Side-chain replacements in a computed minibinder for the cadherin domain of human protocadherin gamma-B6

The target is a cadherin domain of human protocadherin gamma-B6.

Target sequence: SRDEYRISLSENLPPGSPVLQVTATDQDEGVNAEINYYFRSTAQSTKHMFSLDEKTGMIKNNQSFDFEDVERYTMEVEAKDGGGLSTQCKVIIEILDENDNSPEI

Starting binder sequence: QKKIELTIFDYFYLDDGNVIILEINLGRYEFIATLEDGNGSEIIASRTLSSRREASEEGVRTVRRYLRRSRRRLSRFYYPFAFLN

Folding the sequences together gives this model.
């Protein structure tokens, strides 16, 4: 039914970093429809930690993450055109503890 | 009908203050790795693979190979990365 994606991010990611970009394309209408992107059914804590550019679908982190505070964020992103047609996906972001990383090749 | 594609960004912060940005397009199974320094951006690798997992895994392997060959080192204080389900 709905697409669901899981990604992992380091807790050391600097604020303002692009995390992911959601892109919707309309194969039947080509470039005629303007598509905007919105958070839906998304917890307030997630909306405080992530920003979504409504025109580009780019998601960036607003603050550094703290694994000991919050380990997982869930968001739903809706892509909607000017005609009211929409689609959405669910993204689960897991925050990784620094101790899980290996620093060497 | 609308089709959603996700592009994820993975960052390899270097001990000289520069960064390698790995972009992975999950719908087209492509990655692009770019070195960002004070002079601009340079694409160090770009490939299309057969699956989301392979694009992600090969993207990371490609960056690590580049670091070894170029004798560049990751910062000990920054290890951002993303995994796909």
């Amino acid at each position: 039914s709905r697409d669901e994606y899981r990604i992992s991010l380091s807790e050391n990611l600097p604020p303002g970093s692009p995390v992911l970009q959601v892109t919707a394309t309309d194969q039947d209408e080509g470039v005629n429809a303007e598509i905007n992107y919105y958070f839906r059914s998304t917890a307030q804590s997630t909306k405080h930690m992530f920003s979504l550019d409504e025109k580009t679908g780019m998601i960036k982190n607003n603050q550094s993450f703290d694994f000991e505070d919050v380990e997982r964020y869930t968001m739903e992103v809706e892509a909607k055109d000017g005609g009211g047609l929409s689609t959405q996906c669910k993204v689960i972001i897991e925050i990784l503890d620094e101790n899980d990383n290996s620093p060497e090749i | 009908q609308k089709k959603i594609e996700l592009t994820i960004f993975d960052y390899f912060y270097l001990d000289d203050g520069n960064v390698i940005i790995l972009e992975i397009n999950l719908g087209r199974y492509e990655f692009i790795a770019t070195l960002e320094d004070g002079n601009g951006s340079e694409i160090i690798a770009s490939r299309t693979l057969s699956s989301r997992r392979e694009a992600s895994e090969e993207g990371v392997r490609t960056v690590r190979r580049y670091l070894r060959r170029s004798r560049r080192r990751l910062s000990r204080f920054y290890y951002p990365f993303a995994f796909l389900n």

Nothing here was measured at the bench: every structure, contact and effect on binding described below is a computed prediction.

The first candidate carries two replacements, phenylalanine 81 to tyrosine in strand 5 and phenylalanine 83 to asparagine in the loop after it. In the starting binder, Phe81 only grazes the target's Ser8, and Phe83 has no steady target contact. The double replacement is predicted to have no real effect on binding, and the starting binder remains the running best. Tyr81 lightly touches the target's Ser8 and Leu9, and Asn83 touches Ser8. Contact is slight before and after, which probably explains the flat result.

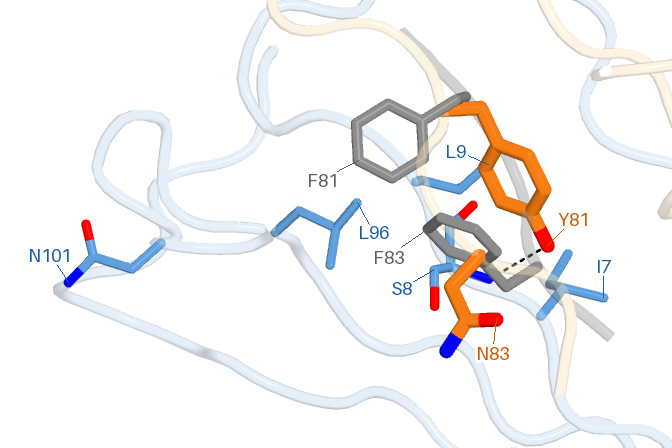
Close-up of phenylalanine 81 to tyrosine and phenylalanine 83 to asparagine, with the old side chains gray, the new ones orange and the target's Ile7, Ser8, Leu9, Leu96 and Asn101 blue. The close-ups each come from a single predicted structure, whose polar contacts are dashed; some don't hold up in repeat predictions, and the text doesn't count them.

The next candidate has a single replacement, tyrosine 79 to phenylalanine in strand 5. Tyr79 makes only light contact with the target's Ser10 and Asn101. Computed against the running best, the outcome is flat for binding, and the replacement is not carried forward. Phe79 packs against the target's Asn12, and the pose shifts so that the binder's Phe9 gains Gln21 and its Leu26 gains the target's Tyr5. These extra contacts bring no predicted benefit, and the model does not show why.

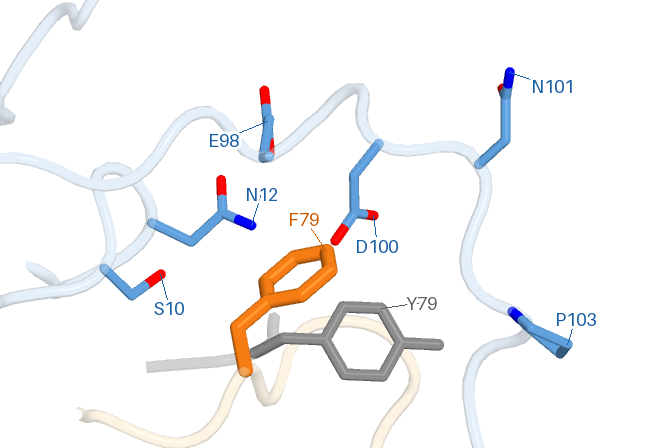
Close-up of tyrosine 79 to phenylalanine, with the target's Ser10, Asn12, Glu98, Asp100, Asn101 and Pro103.

This candidate pairs serine 70 to asparagine, in helix 1, with phenylalanine 81 to tyrosine. Ser70 has no steady target contact, and Phe81 grazes the target's Ser8. The computed verdict is an equivalent binder, so the running best stands. Neither new side chain holds a steady contact. The pose shifts, and elsewhere Lys2 packs on the target's Leu85, Phe9 on Gln21, and Asp10 hydrogen-bonds to the target's Tyr5. Why these gains count for so little is not evident from the contacts.

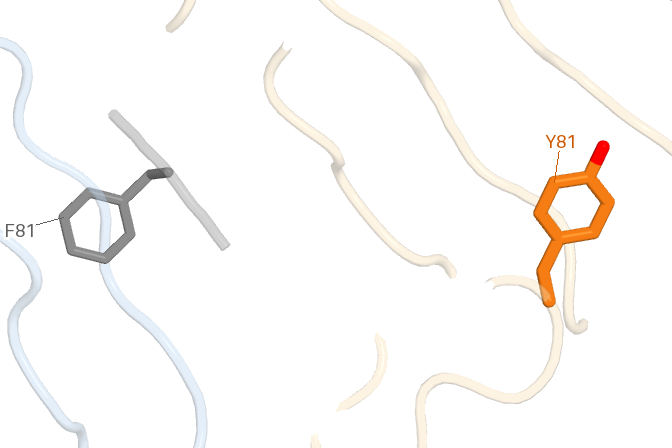
Close-up of phenylalanine 81 to tyrosine, with the old binder laid onto the new pose and no target residue close enough to be drawn.

Here phenylalanine 81 to tyrosine stands alone. The old ring again has only its light touch on the target's Ser8. The replacement appears to have no effect on predicted binding, and the running best is unchanged. Tyr81 now packs on the target's Ser8 and Leu9. The two side chains are both aromatic and similar in size, which may be why they are interchangeable in this setting.

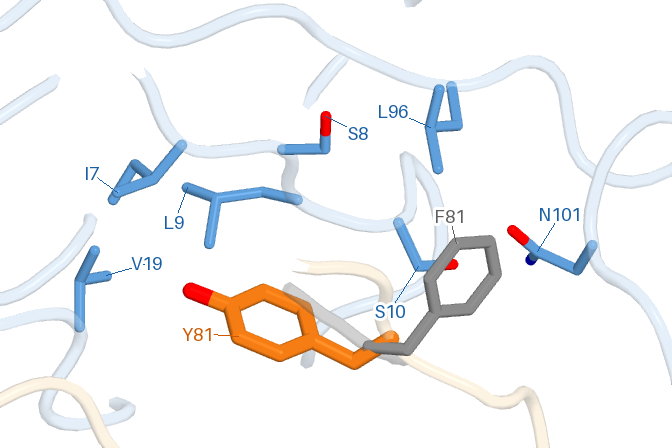
Close-up of phenylalanine 81 to tyrosine, with the target's Ile7, Ser8, Leu9, Ser10, Val19, Leu96 and Asn101.

This candidate combines serine 56 to tyrosine, in helix 1, with tyrosine 79 to phenylalanine. Ser56 has no steady target contact, and Tyr79 lightly touches the target's Ser10 and Asn101. Computed against the running best, the outcome is strongly positive for binding, and the pair is carried forward. Phe79 packs on the target's Ser10 and Asn12, while Tyr56 has no steady contact of its own. The pose shifts: Ile4 gains a backbone hydrogen bond to the target's Tyr5 and packing on Val22 and Ala79, while Leu6 loses Val22. Phenylalanine 79 alone was flat in the starting binder, so the gain cannot be assigned to it by itself, and tyrosine 56 has not been isolated.

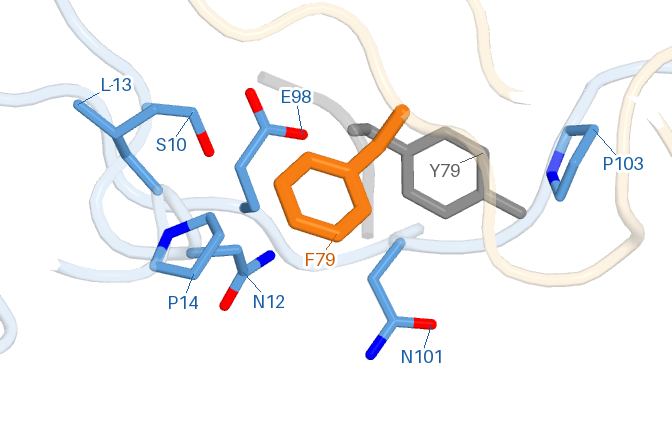
Close-up of tyrosine 79 to phenylalanine, with the target's Ser10, Asn12, Leu13, Pro14, Glu98, Asn101 and Pro103.

The replacement here is leucine 6 to phenylalanine, in strand 1. Leu6 packs against the target's Tyr5, Leu20 and Val91. The computed verdict is a severely impaired binder, and the running best stays in place. The model gives no reliable pose for Phe6, so its contacts cannot be read. The larger aromatic ring may not fit where leucine does.

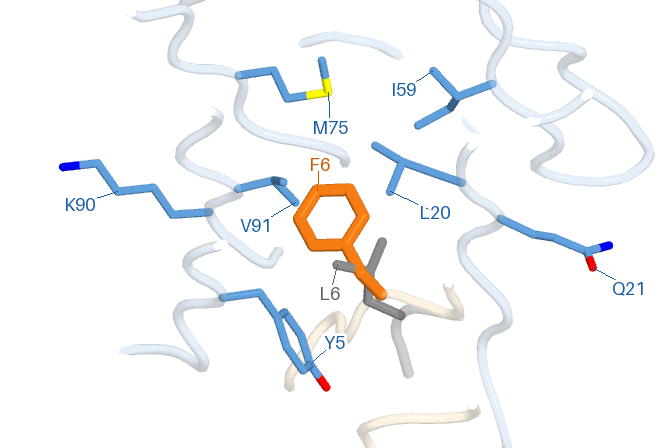
Close-up of leucine 6 to phenylalanine, with the variant laid onto the earlier design's pose and the target's Tyr5, Leu20, Gln21, Ile59, Met75, Lys90 and Val91.

This candidate carries proline 80 to alanine, in strand 5. Pro80 makes only slight contact with the target's Ser10. The replacement is predicted to improve binding, and it becomes part of the running best. Ala80 lightly touches the target's Ile7, Ser8 and Leu9. As the pose shifts, Leu6 gains Val22, Phe9 gains Pro18 and Tyr11 gains Leu13, while Ile4 loses Val22 and Ala79 and Leu6 loses Val91. Proline lacks the backbone N-H that alanine has, so relief of that restriction in an interface strand is a plausible cause.

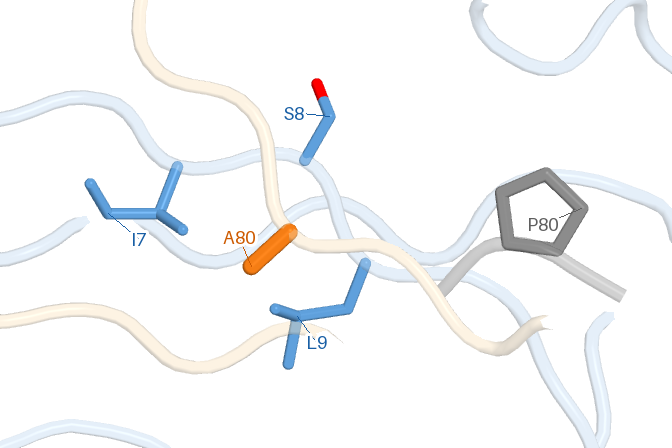
Close-up of proline 80 to alanine, with the old binder laid onto the new pose and the target's Ile7, Ser8 and Leu9.

The replacement is leucine 6 to histidine. In the running best, Leu6 packs on the target's Tyr5, Leu20 and Val22. Computed against that design, the outcome is strongly negative for binding, and the replacement is dropped. His6 has no steady target contact. The pose shifts, and Lys2 loses its salt bridge with Asp26, Lys3 its packing on Gln27, and Ile4 its backbone hydrogen bond to the target's Tyr5. A polar ring is probably a poor substitute for leucine among these largely nonpolar neighbors.

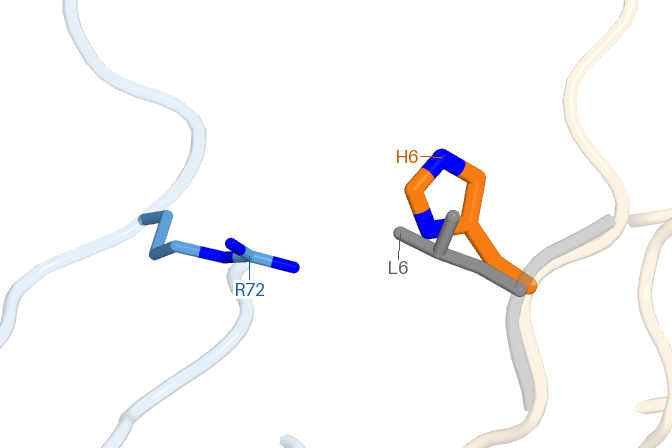
Close-up of leucine 6 to histidine, with the old binder laid onto the new pose and the target's Arg72.

Two replacements come together here, tyrosine 11 to tryptophan in strand 1 and phenylalanine 77 to tyrosine in strand 5. Tyr11 packs on the target's Leu13 and Pro18, and its side chain hydrogen-bonds to the backbone of Pro18; Phe77 lightly touches Ser10, Ser102 and Pro103. The computed verdict is a severely impaired binder, and the running best is kept. Trp11 packs on Pro18 and Met58 without the hydrogen bond, while Tyr77 packs on Asn12, Leu13 and Pro14. Elsewhere, the Lys2 salt bridge with Asp26, the Ile4 backbone bond and the packing of Phe9 on Val19 are lost. The missing Tyr11 bond may contribute, but the two replacements are not separated.

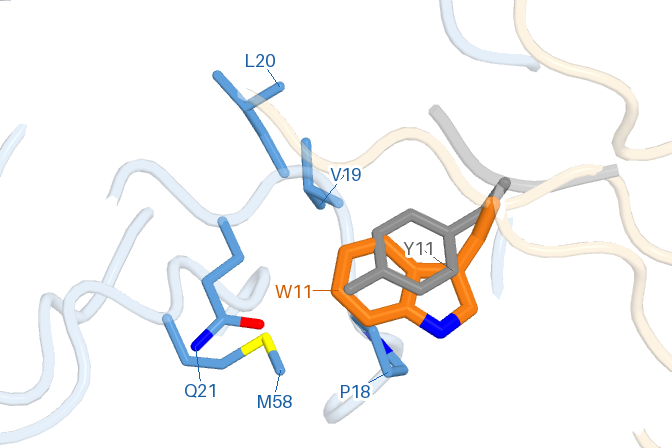
Close-up of tyrosine 11 to tryptophan, with the old binder laid onto the new pose and the target's Pro18, Val19, Leu20, Gln21 and Met58.

The replacement is glutamate 5 to lysine, in strand 1. Glu5 pairs backbone to backbone with the target's Thr23. Lysine here is predicted to impair binding greatly, and the running best is unchanged. No dependable pose is available for Lys5. The replacement reverses the side chain's charge, but the listed contact is a backbone one, so the contacts do not explain the loss.

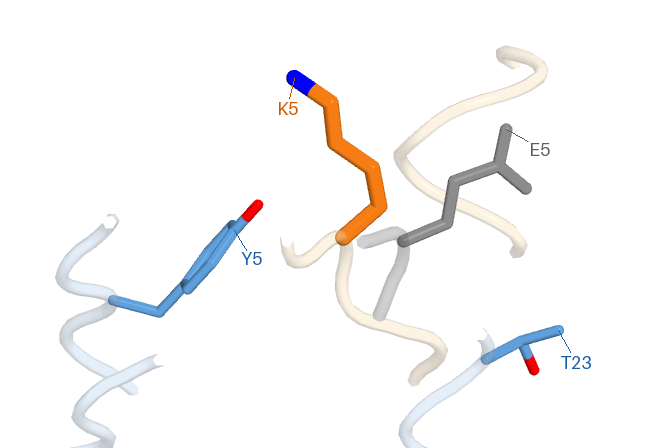
Close-up of glutamate 5 to lysine, with the variant laid onto the earlier design's pose and the target's Tyr5 and Thr23.

This candidate joins leucine 6 to methionine with phenylalanine 79 to tyrosine. Leu6 packs on the target's Tyr5, Leu20 and Val22. Phe79 in the running best bonds to Ser10 through its backbone and packs on Ser10, Leu96, Ser102 and Pro103. Computed against the running best, the outcome is strongly negative for binding, and neither replacement is kept. Met6 retains all three of leucine's contacts, but Tyr79 only grazes Ser10, Asn12, Glu98 and Asn101. Tyr13 gains Pro14, and Ile4 loses its backbone bond to the target's Tyr5. The visible damage lies mostly around position 79, though the pairing leaves the cause unproven.

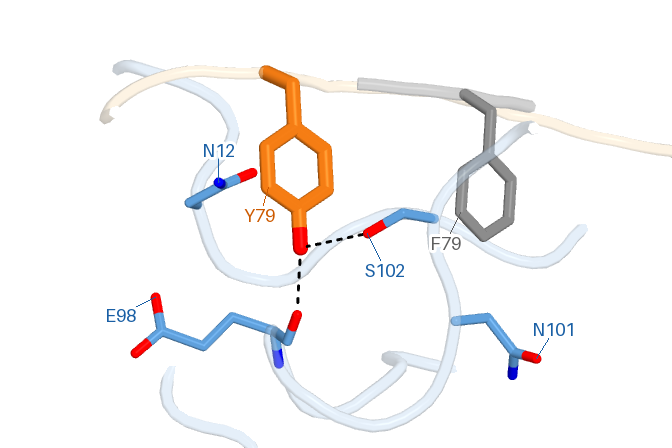
Close-up of phenylalanine 79 to tyrosine, with the old binder laid onto the new pose and the target's Asn12, Glu98, Asn101 and Ser102.

Glutamate 5 to lysine returns here beside phenylalanine 9 to tyrosine, also in strand 1. Glu5 pairs with the backbone of the target's Thr23, and Phe9 packs on Pro18, Val19, Leu20 and Met58. The computed verdict is a severely impaired binder, and the running best remains. Neither new residue has a trustworthy pose. Lysine 5 alone already gave a large predicted loss, so this candidate says little about tyrosine at position 9.

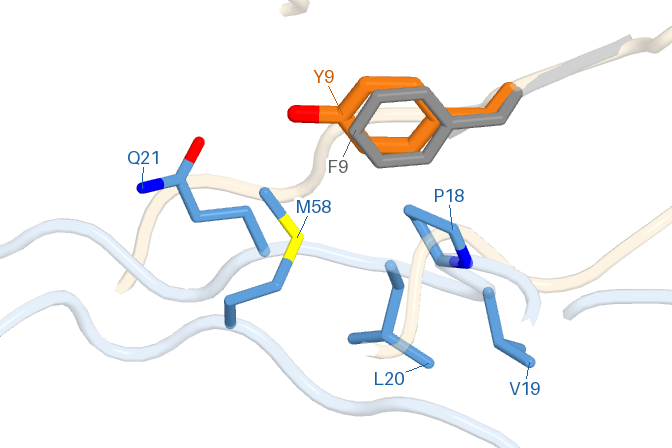
Close-up of phenylalanine 9 to tyrosine, with the variant laid onto the earlier design's pose and the target's Pro18, Val19, Leu20, Gln21 and Met58.

Phenylalanine 79 to methionine is the only replacement in this candidate. Phe79 combines its backbone bonds to Ser10 with packing on the target's Ser10, Leu96, Ser102 and Pro103. Methionine appears to impair predicted binding severely, and phenylalanine is retained. Met79 keeps the backbone bonds but loses the packing, and Ile4 loses its backbone bond to the target's Tyr5. The likely reason is that a flexible, nonaromatic chain does not replace the phenylalanine ring here.

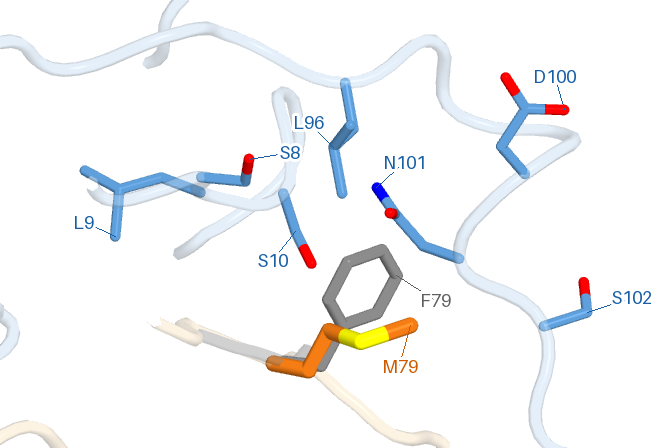
Close-up of phenylalanine 79 to methionine, with the target's Ser8, Leu9, Ser10, Leu96, Asp100, Asn101 and Ser102.

Phenylalanine 81 to tyrosine is tried in the current running best, where Phe81 pairs with the backbone of the target's Ser8 and packs on that residue. Computed against this design, the outcome is strongly negative for binding, and the replacement is left out. Tyr81 packs on Leu96 instead, and its contacts with Ser8 are gone. Ile4 loses its backbone bond to the target's Tyr5, and Tyr78 its packing on Asn12. The same replacement was flat in the starting binder, where Phe81 had much less contact to lose; that difference probably matters.

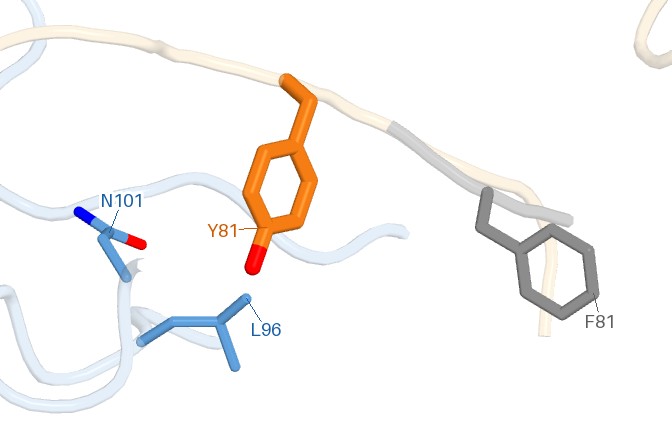
Close-up of phenylalanine 81 to tyrosine, with the old binder laid onto the new pose and the target's Leu96 and Asn101.

The replacement is tyrosine 56 to glutamate, in helix 1. Tyr56 packs on the target's Pro103 in the running best. The computed verdict is a severely impaired binder, and tyrosine stays. Glu56 packs on the target's Tyr5 instead, and the pose shifts. Ile4 gains Ala24 and Leu85 but loses its backbone bond to the target's Tyr5; Glu5 pairs with Thr25 in place of Lys3, and Lys2 loses its packing on Asp81. A charged side chain is probably a poor replacement for an aromatic ring resting on proline.

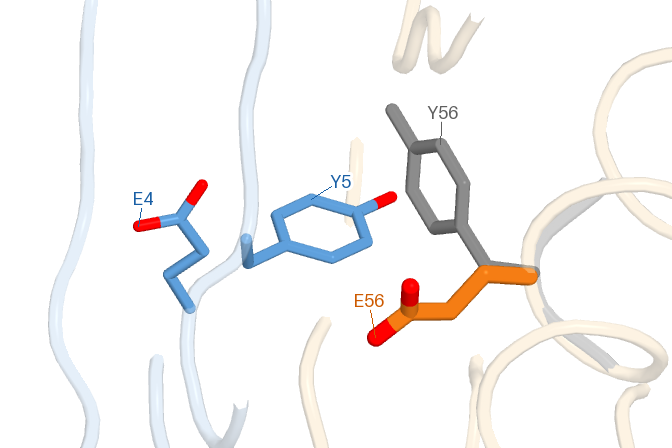
Close-up of tyrosine 56 to glutamate, with the old binder laid onto the new pose and the target's Glu4 and Tyr5.

This candidate combines lysine 3 to arginine, in strand 1, with arginine 28 to tyrosine, in a loop. Lys3 pairs with the backbone of the target's Thr25 and packs on Gln27, whereas Arg28 has no steady target contact. The pair is predicted to impair binding greatly, and the running best is unchanged. Arg3 preserves both of lysine's contacts, and Tyr28 lightly touches Thr25. The pose shifts, costing the Ile4 backbone bond, the packing of Phe9 on Val19 and that of Tyr78 on Asn12. The local contacts do not reveal which replacement is responsible.

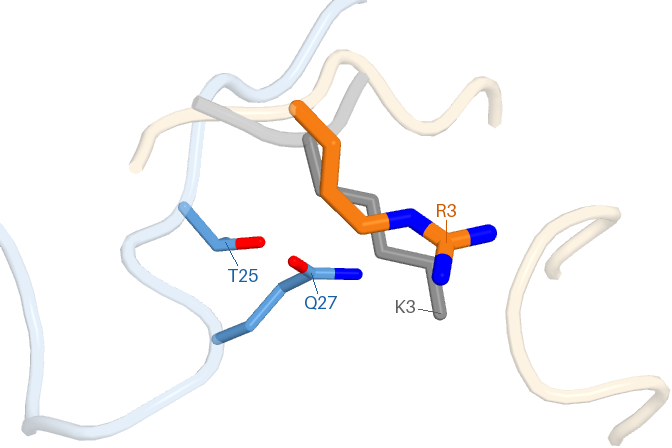
Close-up of lysine 3 to arginine, with the target's Thr25 and Gln27.

Arginine 61 to tyrosine, in helix 1, is paired here with phenylalanine 79 to proline. Arg61 has no steady target contact; Phe79 has its backbone bonds to Ser10 and its packing on Ser10, Leu96, Ser102 and Pro103. Computed against the running best, the outcome is strongly negative for binding, and both replacements are set aside. Neither Tyr61 nor Pro79 has a steady target contact. Ile4 gains Val22 and Ala79, and Ile8 gains Leu20, but Lys3 loses Gln27, Leu6 loses Val22 and Tyr78 loses Asn12. Proline removes both the aromatic ring and the backbone N-H at position 79, a likely contributor, although tyrosine 61 is not tested separately.

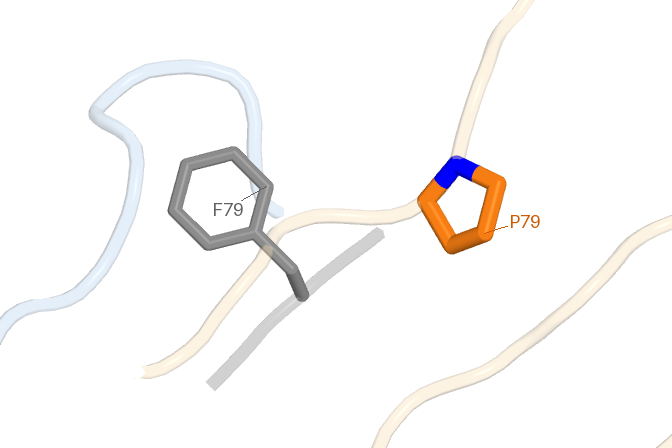
Close-up of phenylalanine 79 to proline, with the old binder laid onto the new pose and no target residue close enough to be drawn.

This candidate carries tyrosine 11 to lysine and glutamate 57 to alanine, the latter in helix 1. Tyr11 packs on the target's Leu13 and Pro18 and bonds to the backbone of Pro18 through its side chain; Glu57 packs on Ile105. The computed verdict is a severely impaired binder, and the running best stands. Neither new residue can be placed with confidence. Lysine lacks tyrosine's aromatic ring, which may matter beside Pro18, but the share owed to each replacement is unknown.

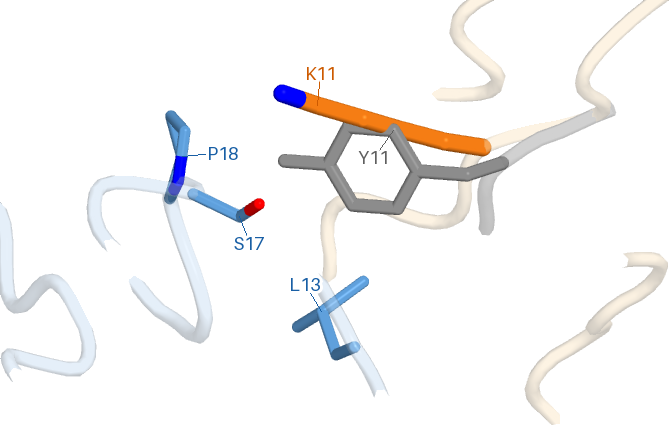
Close-up of tyrosine 11 to lysine, with the variant laid onto the earlier design's pose and the target's Leu13, Ser17 and Pro18.

Arginine 64 to asparagine, in helix 1, accompanies tyrosine 78 to arginine, in strand 5. Arg64 lightly touches the target's Pro103, Glu104 and Ile105, and Tyr78 packs on Asn12, Leu13 and Pro14. The pair appears to impair predicted binding severely, and the running best is retained. Neither new side chain has a steady target contact. The shifted pose brings Lys2 onto Ile35 and both Leu26 and Arg52 onto the target's Tyr5, but Tyr11 loses Leu13 and Phe79 loses its backbone bonds to Ser10. Replacing an aromatic ring with a charged chain at position 78 may contribute, without being isolated as the cause.

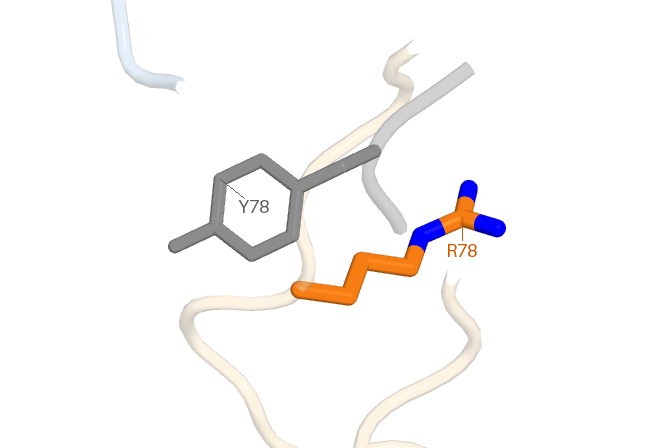
Close-up of tyrosine 78 to arginine, with the old binder laid onto the new pose and no target residue close enough to be drawn.

The overall best is therefore the design with tyrosine 56, phenylalanine 79 and alanine 80, which is predicted to bind far better than the starting binder.

Final binder sequence: QKKIELTIFDYFYLDDGNVIILEINLGRYEFIATLEDGNGSEIIASRTLSSRREAYEEGVRTVRRYLRRSRRRLSRFYFAFAFLN

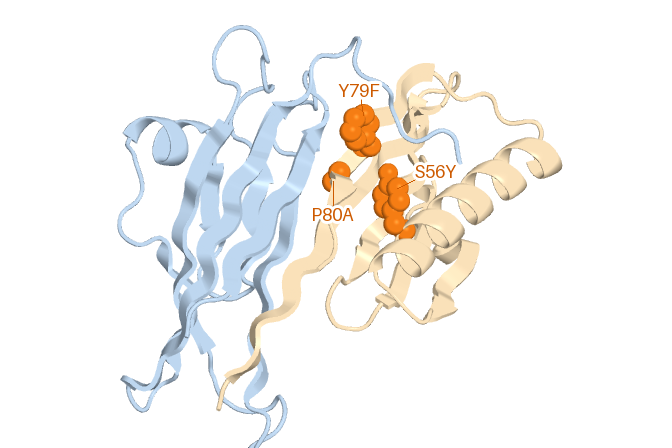
The whole final complex, with the target pale blue, the binder pale orange and the side chains that differ from the start shown as orange spheres.

Taken together, the predictions favor a binder that lays two strands along this target. Strand 1 pairs through the backbones of Lys3, Glu5 and Thr7 with the target's Thr25, Thr23 and Gln21, and Lys2 adds salt bridges to Asp26 and Asp81. Position 6 favors leucine: phenylalanine and histidine each bring a large predicted loss, while methionine keeps the contacts but was tried only alongside a change at position 79. Position 5 disfavors lysine, for reasons the contacts leave open. Phe9 covers Pro18, Val19, Leu20 and Met58, but its own needs remain untested in isolation. Tyr11 supplies both a ring and a side-chain hydrogen bond at Pro18; tryptophan and lysine fared badly there, each in company with another replacement.

In strand 5, the predictions favor phenylalanine at 79, where it packs on Ser10, Leu96, Ser102 and Pro103. Methionine alone is strongly disfavored, and tyrosine and proline also fail in paired replacements. Position 80 favors alanine over proline. Phenylalanine is favored at 81 once that residue is paired with Ser8, though tyrosine was equivalent in the starting binder. Tyr78 offers an aromatic surface to Asn12, Leu13 and Pro14, and arginine there is suspect but not isolated. From helix 1, tyrosine 56 is favored over glutamate beside Pro103.

The predictions therefore advise against polar or oversized side chains at position 6, loss of the aromatic ring at 79, and a negative charge at 56. They also counsel caution with seemingly mild changes: arginine 3 kept its local contacts, yet its paired candidate still fell far behind. A replacement is best judged in the design that will carry it, since its predicted effect can change with the pose around it.